# Designing an antibody against a MafI family immunity protein: what makes the interface better?

The target is a MafI family immunity protein from Enterobacteriaceae.

Target sequence: MDIKYKEIEAKLFELIDMLKTCFTQTELDEVIEFIKYNEYGLALDTVIDIIIEEDKKINNDILNMMIKLSNIMNLDSESLNKKMIAYIL

Starting antibody Fv, each chain numbered sequentially: VH: EVQLQQSGAELVRPGASVKLSCTASGFTFTKYYFHWVKQRPEQGLEWIGRILIQAGIIRYAPKFQDKATITADTSSNTAYLQLSSLTSEDTAVYYCTRSRFSRRTRLEYWGQGTTLTVSS VL: DIQMTQTTSSLSASLGDRVTISCRASQDISSYINWYQQKPDGTVKLLIYYAKKLHSGVPSRFSGSGSGTDYSLTISNLEQEDIATYFCQQDSYIPSTFGGGTKLEIK

Computed backbone of the complex, before any changes:
Amino acid sequence: MDIKYKEIEAKLFELIDMLKTCFTQTELDEVIEFIKYNEYGLALDTVIDIIIEEDKKINNDILNMMIKLSNIMNLDSESLNKKMIAYIL
Amino acid sequence: EVQLQQSGAELVRPGASVKLSCTASGFTFTKYYFHWVKQRPEQGLEWIGRILIQAGIIRYAPKFQDKATITADTSSNTAYLQLSSLTSEDTAVYYCTRSRFSRRTRLEYWGQGTTLTVSS
Amino acid sequence: DIQMTQTTSSLSASLGDRVTISCRASQDISSYINWYQQKPDGTVKLLIYYAKKLHSGVPSRFSGSGSGTDYSLTISNLEQEDIATYFCQQDSYIPSTFGGGTKLEIK
């Protein structure tokens, strides 16, 4: 198993732990399901979708972890940041 | 411009199998959930299951787990529903639908429906 | 599975009327309810999602309301094109489930 994937998975579970303050367990379980399928990009996208659809308010620590994950996975961090601005406490 | 074009009506005998198709255009096929919905006049609408094409993740309603097989072919942008061991209870209109890849089953686009008739 | 009940199976109204279609869930679905219109030719469209949010391109005469287990769809200023069957659907739990439908006819 690639060490990079282990780092991504660990940070995703760290993000999940941070999200326990505003996500329901059902919401977290859907994110975890994508992790189980090694779909780490879709797991992060699911977090984004839940924030937008449920109008969650997140702190800067959560946003910073999401951006860090996006960068490690070579995803569009600028687009992520733009989408999340309206949801920051 | 989003289109879901379903295959034509089918007349089949009990005990046979059938494979219904749904060809997508106007969007990136792999980034969405595709769902199948069964409609009988007296039973209303029933959600059969969904596929997330990018991940190959398939989920069925328990009622359909031994009846339905959902697949997709990314080279032809086509989702499929296979129904096995057909009975008269399988006579229905079957809809292909699309939702965002989200945990919600918000069926934003629908195909035209395919009529399946199971008759001896 | 969550049972969705539309107790009115058909209803008849006049052009310009205000009609309300009810839907009850067998347990709390936290406003995760969608409404669909099925025209006589079989065409299906999403109208309302998350109990009250209007889907893109849907006329503002459609509105949703309710919470908990009790929800409704209201059509104001009824038009000829509103002849259809209306279905509610919960998307809080898997499998997603539908109400039995309410057929709307215009006198």

All structures and binding effects described here are computed from models, and none has been tested in the laboratory.

## 1. Heavy-chain S102→N

Problem: S102 sits in CDR-H3. Does a larger polar side chain, asparagine, help there?

Solution: The S102→N substitution is predicted to be neutral, so the parent sequence stays as it was. Neither version has a confidently modeled pose, so no contact can explain the result. Both side chains are polar and uncharged, which may be why so little changes.

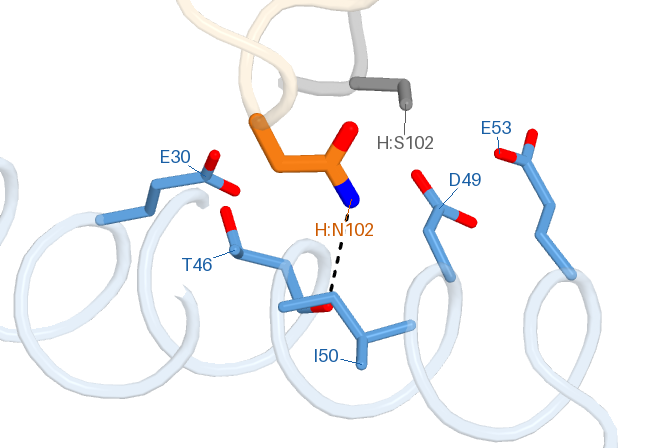
Heavy-chain S102→N, with the old side chain in gray, the new one in orange and target residues E30, T46, D49, I50 and E53 in blue. Dashes in these pictures mark polar contacts in a single prediction; the text goes by what most predictions agree on, which may be fewer bonds.

## 2. Heavy-chain L52→E

Problem: L52 is a greasy residue in CDR-H2. What happens if it becomes a negatively charged glutamate?

Solution: L52→E is predicted to destabilize the complex, and the parent sequence is kept. The pose is again too uncertain to assign contacts. The target is rich in acidic residues, so an added negative charge may be unwelcome, but that is only an inference.

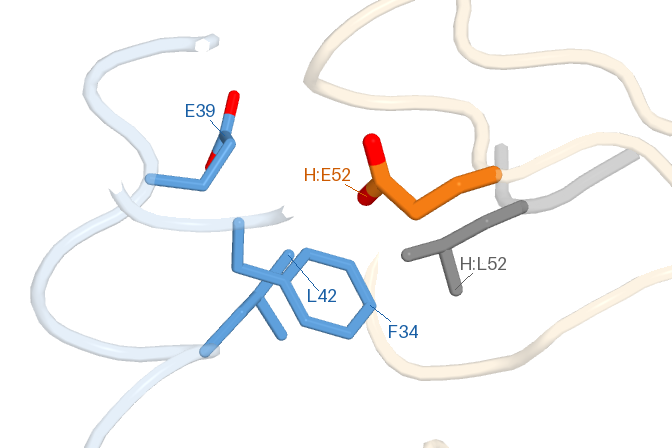
Heavy-chain L52→E near target residues F34, E39 and L42.

## 3. Heavy-chain Y33→L

Problem: Y33, in CDR-H1, is both aromatic and polar. Can leucine, which is only greasy, replace it?

Solution: Y33→L underperforms the parent sequence in silico and is dropped. With no reliable pose before or after, the contacts cannot say why. Leucine lacks the tyrosine's ring and hydroxyl, and either loss could matter.

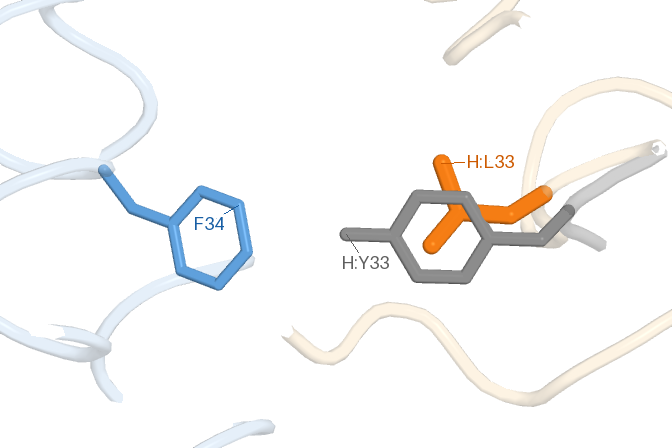
Heavy-chain Y33→L near target residue F34.

## 4. Heavy-chain L52→F / R104→A, light-chain Y32→E

Problem: Three substitutions arrive together: a larger, aromatic residue in CDR-H2, the loss of a positive charge in CDR-H3, and a new negative charge in CDR-L1. What is their joint effect?

Solution: The combination is strongly favored by the calculation and becomes the new parent sequence. The model now shows a defined interface. Heavy-chain F52 packs against target F34 and L42, a natural match of greasy surfaces. Heavy-chain A104 only grazes target E30. Light-chain E32 hydrogen-bonds to target T24, though it also lies near the like-charged E27. Because the three were tried together, none can be credited alone.

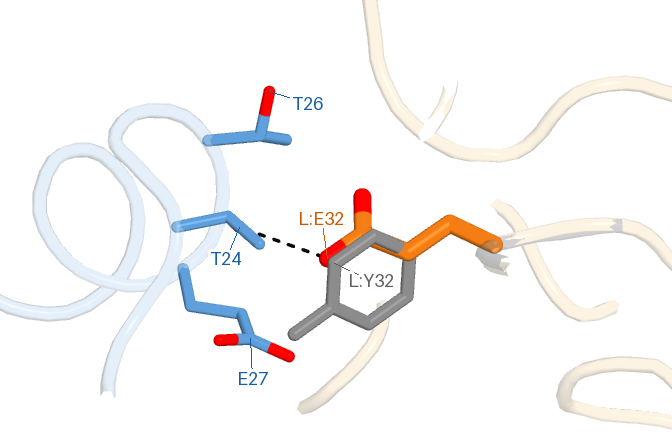
Light-chain Y32→E near target residues T24, T26 and E27, with the old binder laid onto the new pose.

## 5. Heavy-chain F52→Y / S102→L, light-chain Y93→R

Problem: This design adds a hydroxyl to the CDR-H2 aromatic, makes S102 greasy, and swaps a CDR-L3 tyrosine for arginine. Does the interface tolerate all three?

Solution: The design is predicted to destabilize the complex severely, and the parent sequence stands. In the parent, heavy-chain F52 packs on target F34 and L42, S102 packs on T46 and D49 and hydrogen-bonds to D49, and light-chain Y93 lightly touches T26. In the variant the confident pose is gone. Leucine cannot replace the serine's hydrogen bond, but the trial does not show which substitution does the damage.

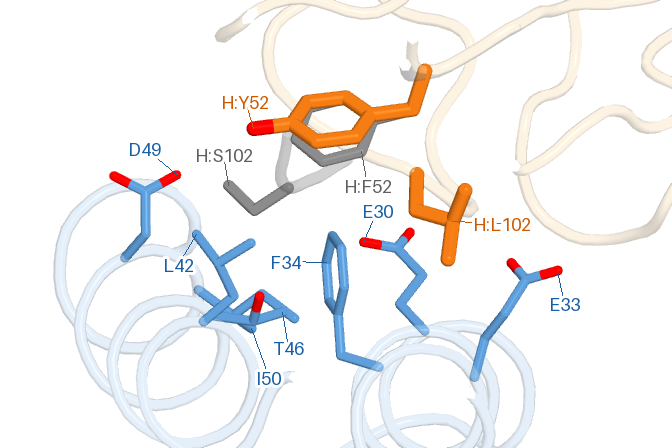
Heavy-chain S102→L and F52→Y near target residues E30, E33, F34, L42, T46, D49 and I50, with the variant laid onto the earlier pose.

## 6. Heavy-chain I57→T

Problem: I57 is a greasy CDR-H2 residue. Would the smaller, more polar threonine serve as well?

Solution: I57→T is disfavored by the calculation, so isoleucine remains. I57 packs on target E33, F34 and Y37, whereas T57 keeps only Y37. The smaller greasy surface probably accounts for part of the loss. A new salt bridge from light-chain K53 to target E54 does not make up for it.

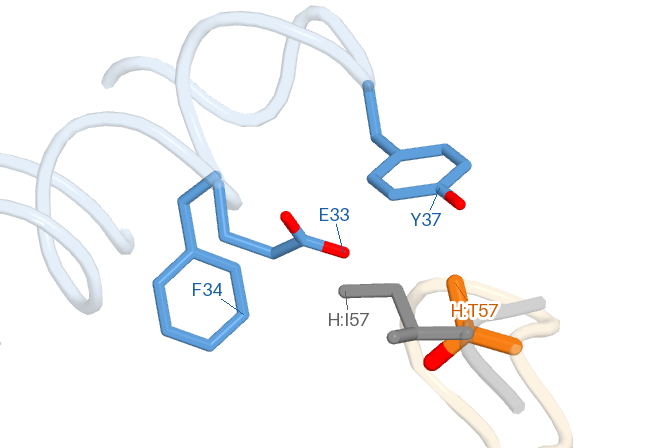
Heavy-chain I57→T near target residues E33, F34 and Y37.

## 7. Light-chain K53→Y

Problem: K53 carries a positive charge in CDR-L2. Can an uncharged aromatic take its place?

Solution: K53→Y underperforms in silico, and the parent sequence is unchanged. The lysine side chain hydrogen-bonds to the backbone of target E53, while the tyrosine makes no lasting contact. Losing a positive charge beside an acidic stretch of the target is a likely cost.

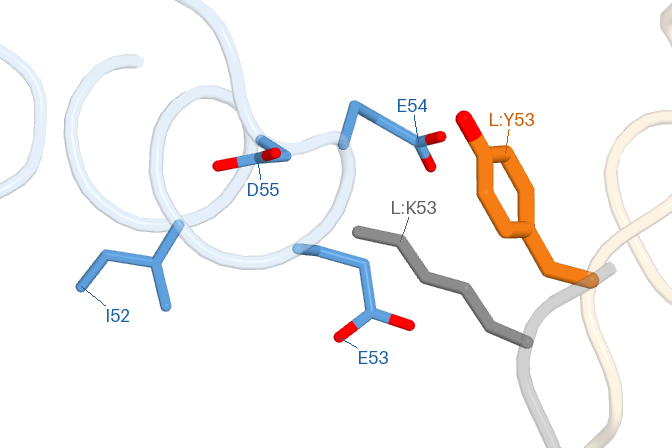
Light-chain K53→Y near target residues I52, E53, E54 and D55.

## 8. Heavy-chain G56→N

Problem: G56 in CDR-H2 has no side chain. Does asparagine find something to hold?

Solution: G56→N is predicted to make no real difference, and glycine is retained. G56 only brushes target Y37, and N56 settles on nothing. Little was at stake at this position, which fits the flat result.

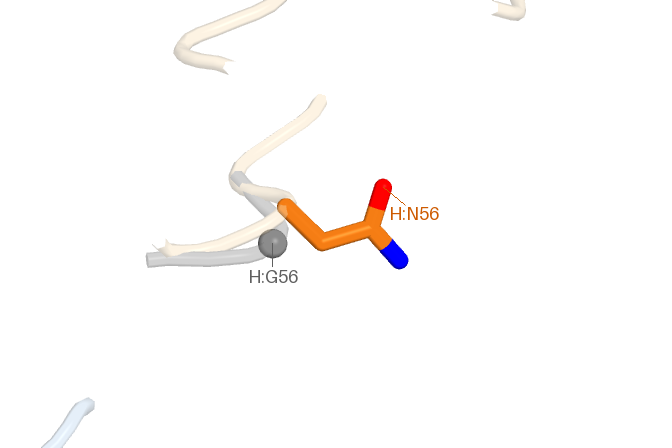
Heavy-chain G56→N, with no target residue close enough to be drawn.

## 9. Light-chain E32→L

Problem: E32 in CDR-L1 is one of the substitutions from design 4. Does its charge matter, or will leucine do?

Solution: E32→L scarcely shifts the prediction, and the parent sequence keeps its glutamate. E32 hydrogen-bonds to target T24 but sits near the like-charged E27, and L32 merely grazes T26. Losing a hydrogen bond and relieving a repulsion may roughly cancel, although contacts elsewhere also rearrange.

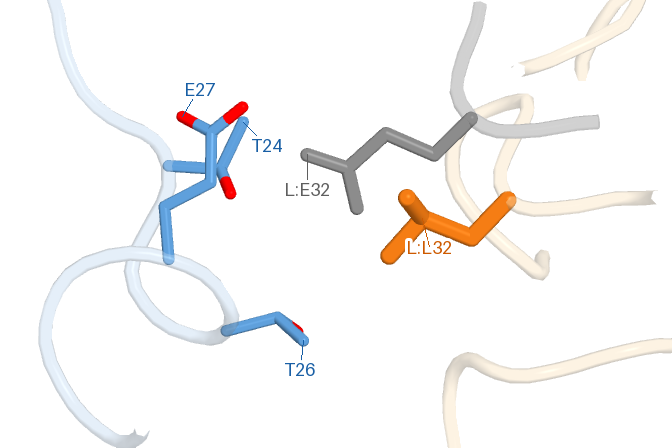
Light-chain E32→L near target residues T24, T26 and E27.

## 10. Heavy-chain R106→Y

Problem: R106 is a positively charged CDR-H3 residue. Can tyrosine stand in for it?

Solution: R106→Y is predicted to destabilize the complex and is not carried forward. R106 forms salt bridges with target E53 and E54, and Y106 has no steady partner. An uncharged ring cannot replace those ionic contacts, the most direct explanation for the loss.

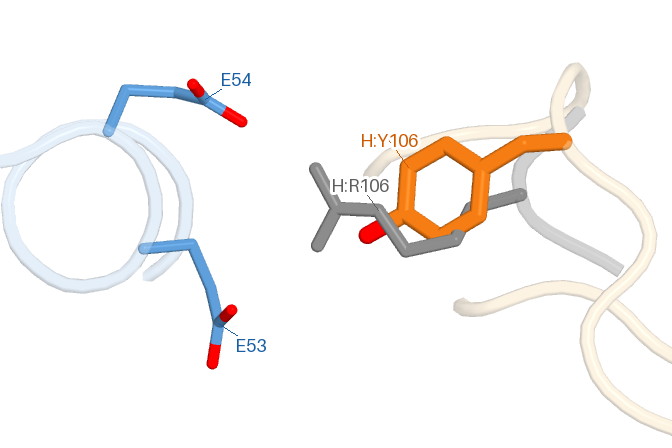
Heavy-chain R106→Y near target residues E53 and E54.

## 11. Light-chain S30→A

Problem: S30 is a small polar residue in CDR-L1. Is its hydroxyl needed?

Solution: S30→A is neutral in the calculation, so the parent sequence stays put. S30 only skims target T24, and A30 makes no steady contact. Removing a hydroxyl that was doing little plausibly costs little.

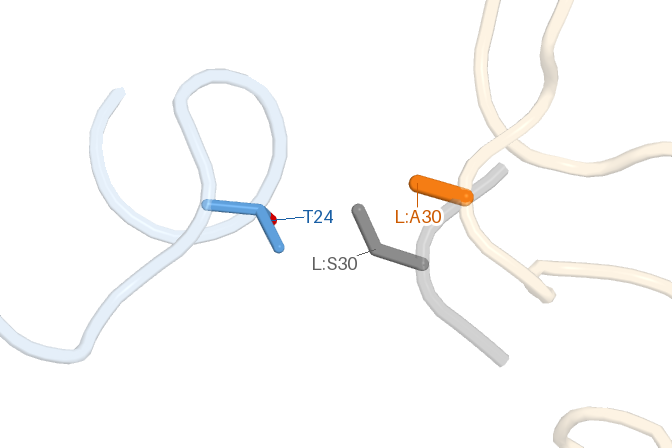
Light-chain S30→A near target residue T24.

## 12. Heavy-chain R103→P

Problem: R103 is another CDR-H3 arginine. What does a rigid, uncharged proline do here?

Solution: R103→P is heavily disfavored by the calculation, and the arginine stays. R103 forms salt bridges with target E30 and E54, packs on E27, I50 and E54, and makes a backbone hydrogen bond to E30. With proline, no confident pose remains. The lost charge probably hurts, and proline may also alter the loop's shape.

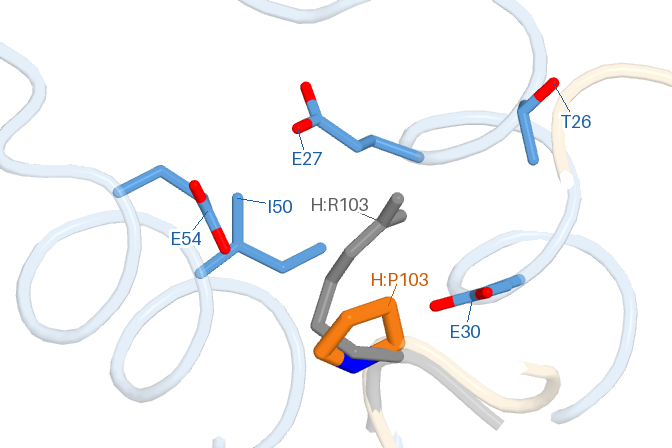
Heavy-chain R103→P near target residues T26, E27, E30, I50 and E54.

## 13. Light-chain P95→L

Problem: P95 lies in CDR-L3. Does exchanging this rigid residue for flexible, greasy leucine change anything?

Solution: P95→L is predicted to stabilize the complex and joins the parent sequence. Neither residue steadily touches the target, so any benefit must be indirect. Nearby light-chain Y93 gains packing on target D29 and E30, but other contacts are lost, and the model does not settle the cause.

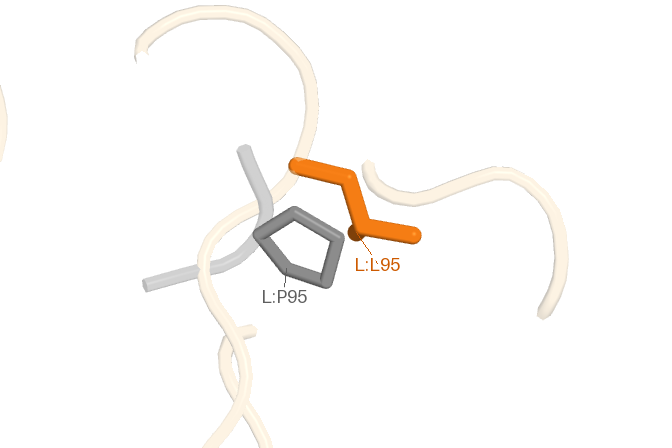
Light-chain P95→L, with no target residue close enough to be drawn.

## 14. Heavy-chain F101→Q

Problem: F101 is a large aromatic in CDR-H3. Is a polar glutamine better or worse there?

Solution: F101→Q outperforms in silico and becomes the new parent sequence. F101 packs on target F34, L42 and D45, while Q101 hydrogen-bonds to T46. Heavy-chain Y33 also gains packing and a hydrogen bond to E30. A polar side chain may suit this mixed surface better, even at the cost of greasy packing.

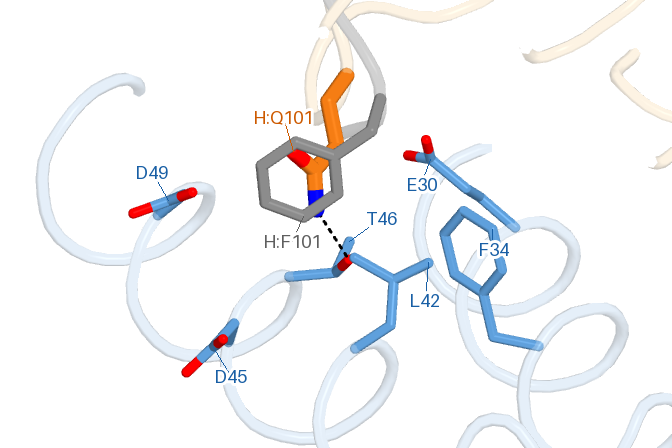
Heavy-chain F101→Q near target residues E30, F34, L42, D45, T46 and D49.

## 15. Light-chain Y93→S

Problem: Y93 in CDR-L3 has a ring and a hydroxyl. Is a small serine enough?

Solution: Y93→S is predicted to destabilize the complex by a wide margin, so tyrosine is kept. Y93 packs on target T26, D29, E30 and E33 and hydrogen-bonds to E33, whereas S93 has no steady contact. Serine is probably too small to cover the same surface.

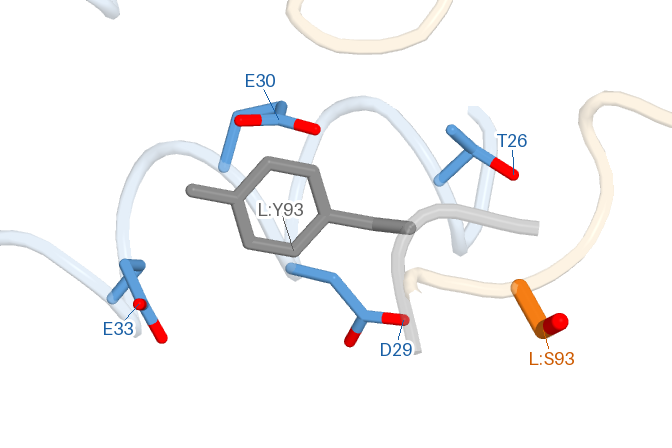
Light-chain Y93→S near target residues T26, D29, E30 and E33.

## 16. Light-chain K53→R

Problem: Position 53 in CDR-L2 returns, this time with its positive charge preserved. Does arginine improve on lysine?

Solution: K53→R performs on par with the parent sequence, which remains unchanged. In this parent, K53 has no steady contact. R53 forms a salt bridge with target E54, but heavy-chain R103 loses one with E53, a trade that may explain the level result.

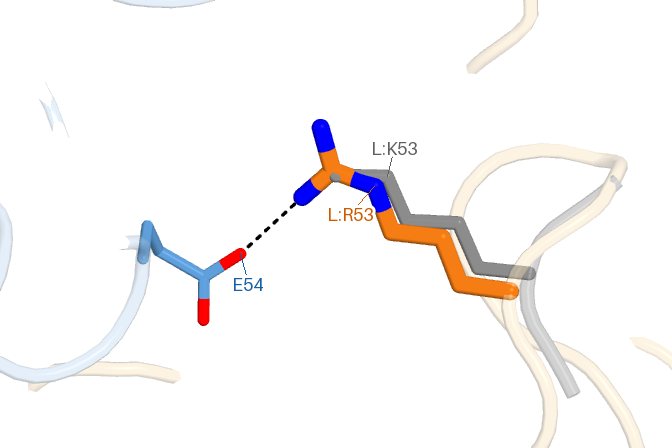
Light-chain K53→R near target residue E54.

## 17. Light-chain D91→Y

Problem: D91 is an acidic CDR-L3 residue. Could a bulky aromatic do more?

Solution: D91→Y is disfavored by the calculation, and aspartate stays. The backbone of D91 hydrogen-bonds to target T26, while Y91 packs on T26 instead. Heavy-chain Y33 also loses its contacts with E30. The bulkier side chain may disturb the local fit.

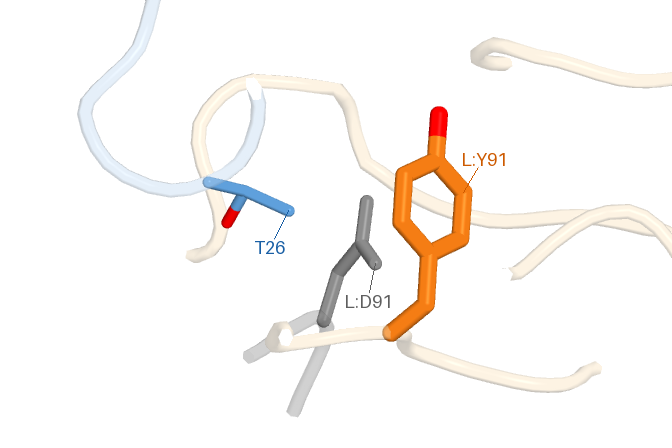
Light-chain D91→Y near target residue T26.

## 18. Heavy-chain R106→I

Problem: R106 is tested again, now with a greasy isoleucine. Can a different uncharged residue succeed?

Solution: R106→I underperforms in silico, leaving the parent sequence in place. R106 forms a salt bridge with target E54, and I106 makes no steady contact. As with tyrosine, the missing positive charge is the likeliest reason.

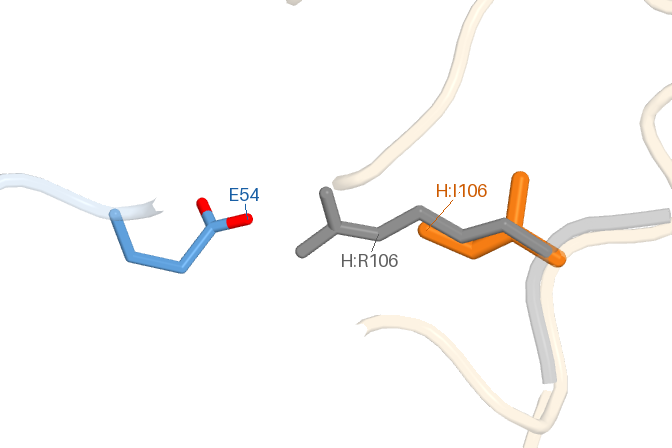
Heavy-chain R106→I near target residue E54.

## The final design

The best design overall is the one from design 14, predicted to be far better than the start. It carries heavy-chain L52→F, F101→Q and R104→A, with light-chain Y32→E and P95→L. Its modeled interface is only moderately confident.

Final sequence: VH: EVQLQQSGAELVRPGASVKLSCTASGFTFTKYYFHWVKQRPEQGLEWIGRIFIQAGIIRYAPKFQDKATITADTSSNTAYLQLSSLTSEDTAVYYCTRSRQSRATRLEYWGQGTTLTVSS VL: DIQMTQTTSSLSASLGDRVTISCRASQDISSEINWYQQKPDGTVKLLIYYAKKLHSGVPSRFSGSGSGTDYSLTISNLEQEDIATYFCQQDSYILSTFGGGTKLEIK

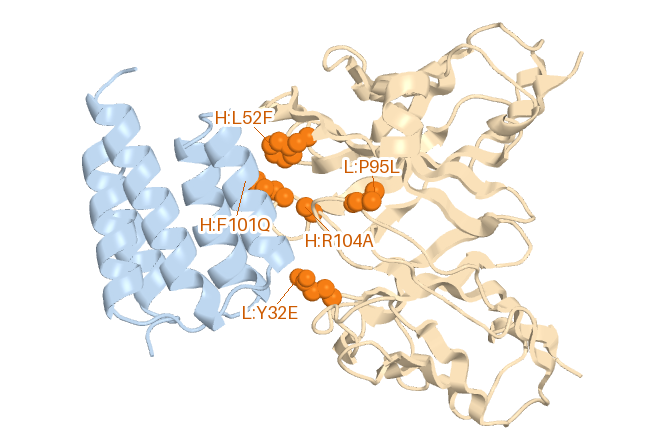
The final complex, with the target in pale blue, the binder in pale orange and the side chains that differ from the start as orange spheres.

## What this target wants from a binder

The predictions favor positive charge facing the target's acidic residues. Heavy-chain R103 and R106 meet E53 and E54, and every uncharged replacement tried at either position does worse. Heavy-chain R50 and R59 both pair with E33 in the final model, though neither was varied. At light-chain position 53, lysine and arginine are equivalent, while tyrosine is worse.

Greasy side chains suit the patch around target F34, Y37 and L42. Heavy-chain I57 is favored over threonine. F52 packs well there, but it was gained and altered only in combinations, so its own share is unproven. Greasier is not always better: at heavy-chain position 101, glutamine beats phenylalanine.

Light-chain Y93 looks like an anchor, since serine is much worse and arginine appears only in a failed combination. Keeping heavy-chain Y33 and light-chain D91 is also favored. Light-chain L95 helps without touching the target, for reasons that remain unclear. Light-chain E32 and S30 and heavy-chain G56 seem tolerant of the changes tried.

The predictions advise against removing the CDR-H3 arginines, placing proline at 103, shrinking light-chain Y93, or putting a negative charge at heavy-chain position 52.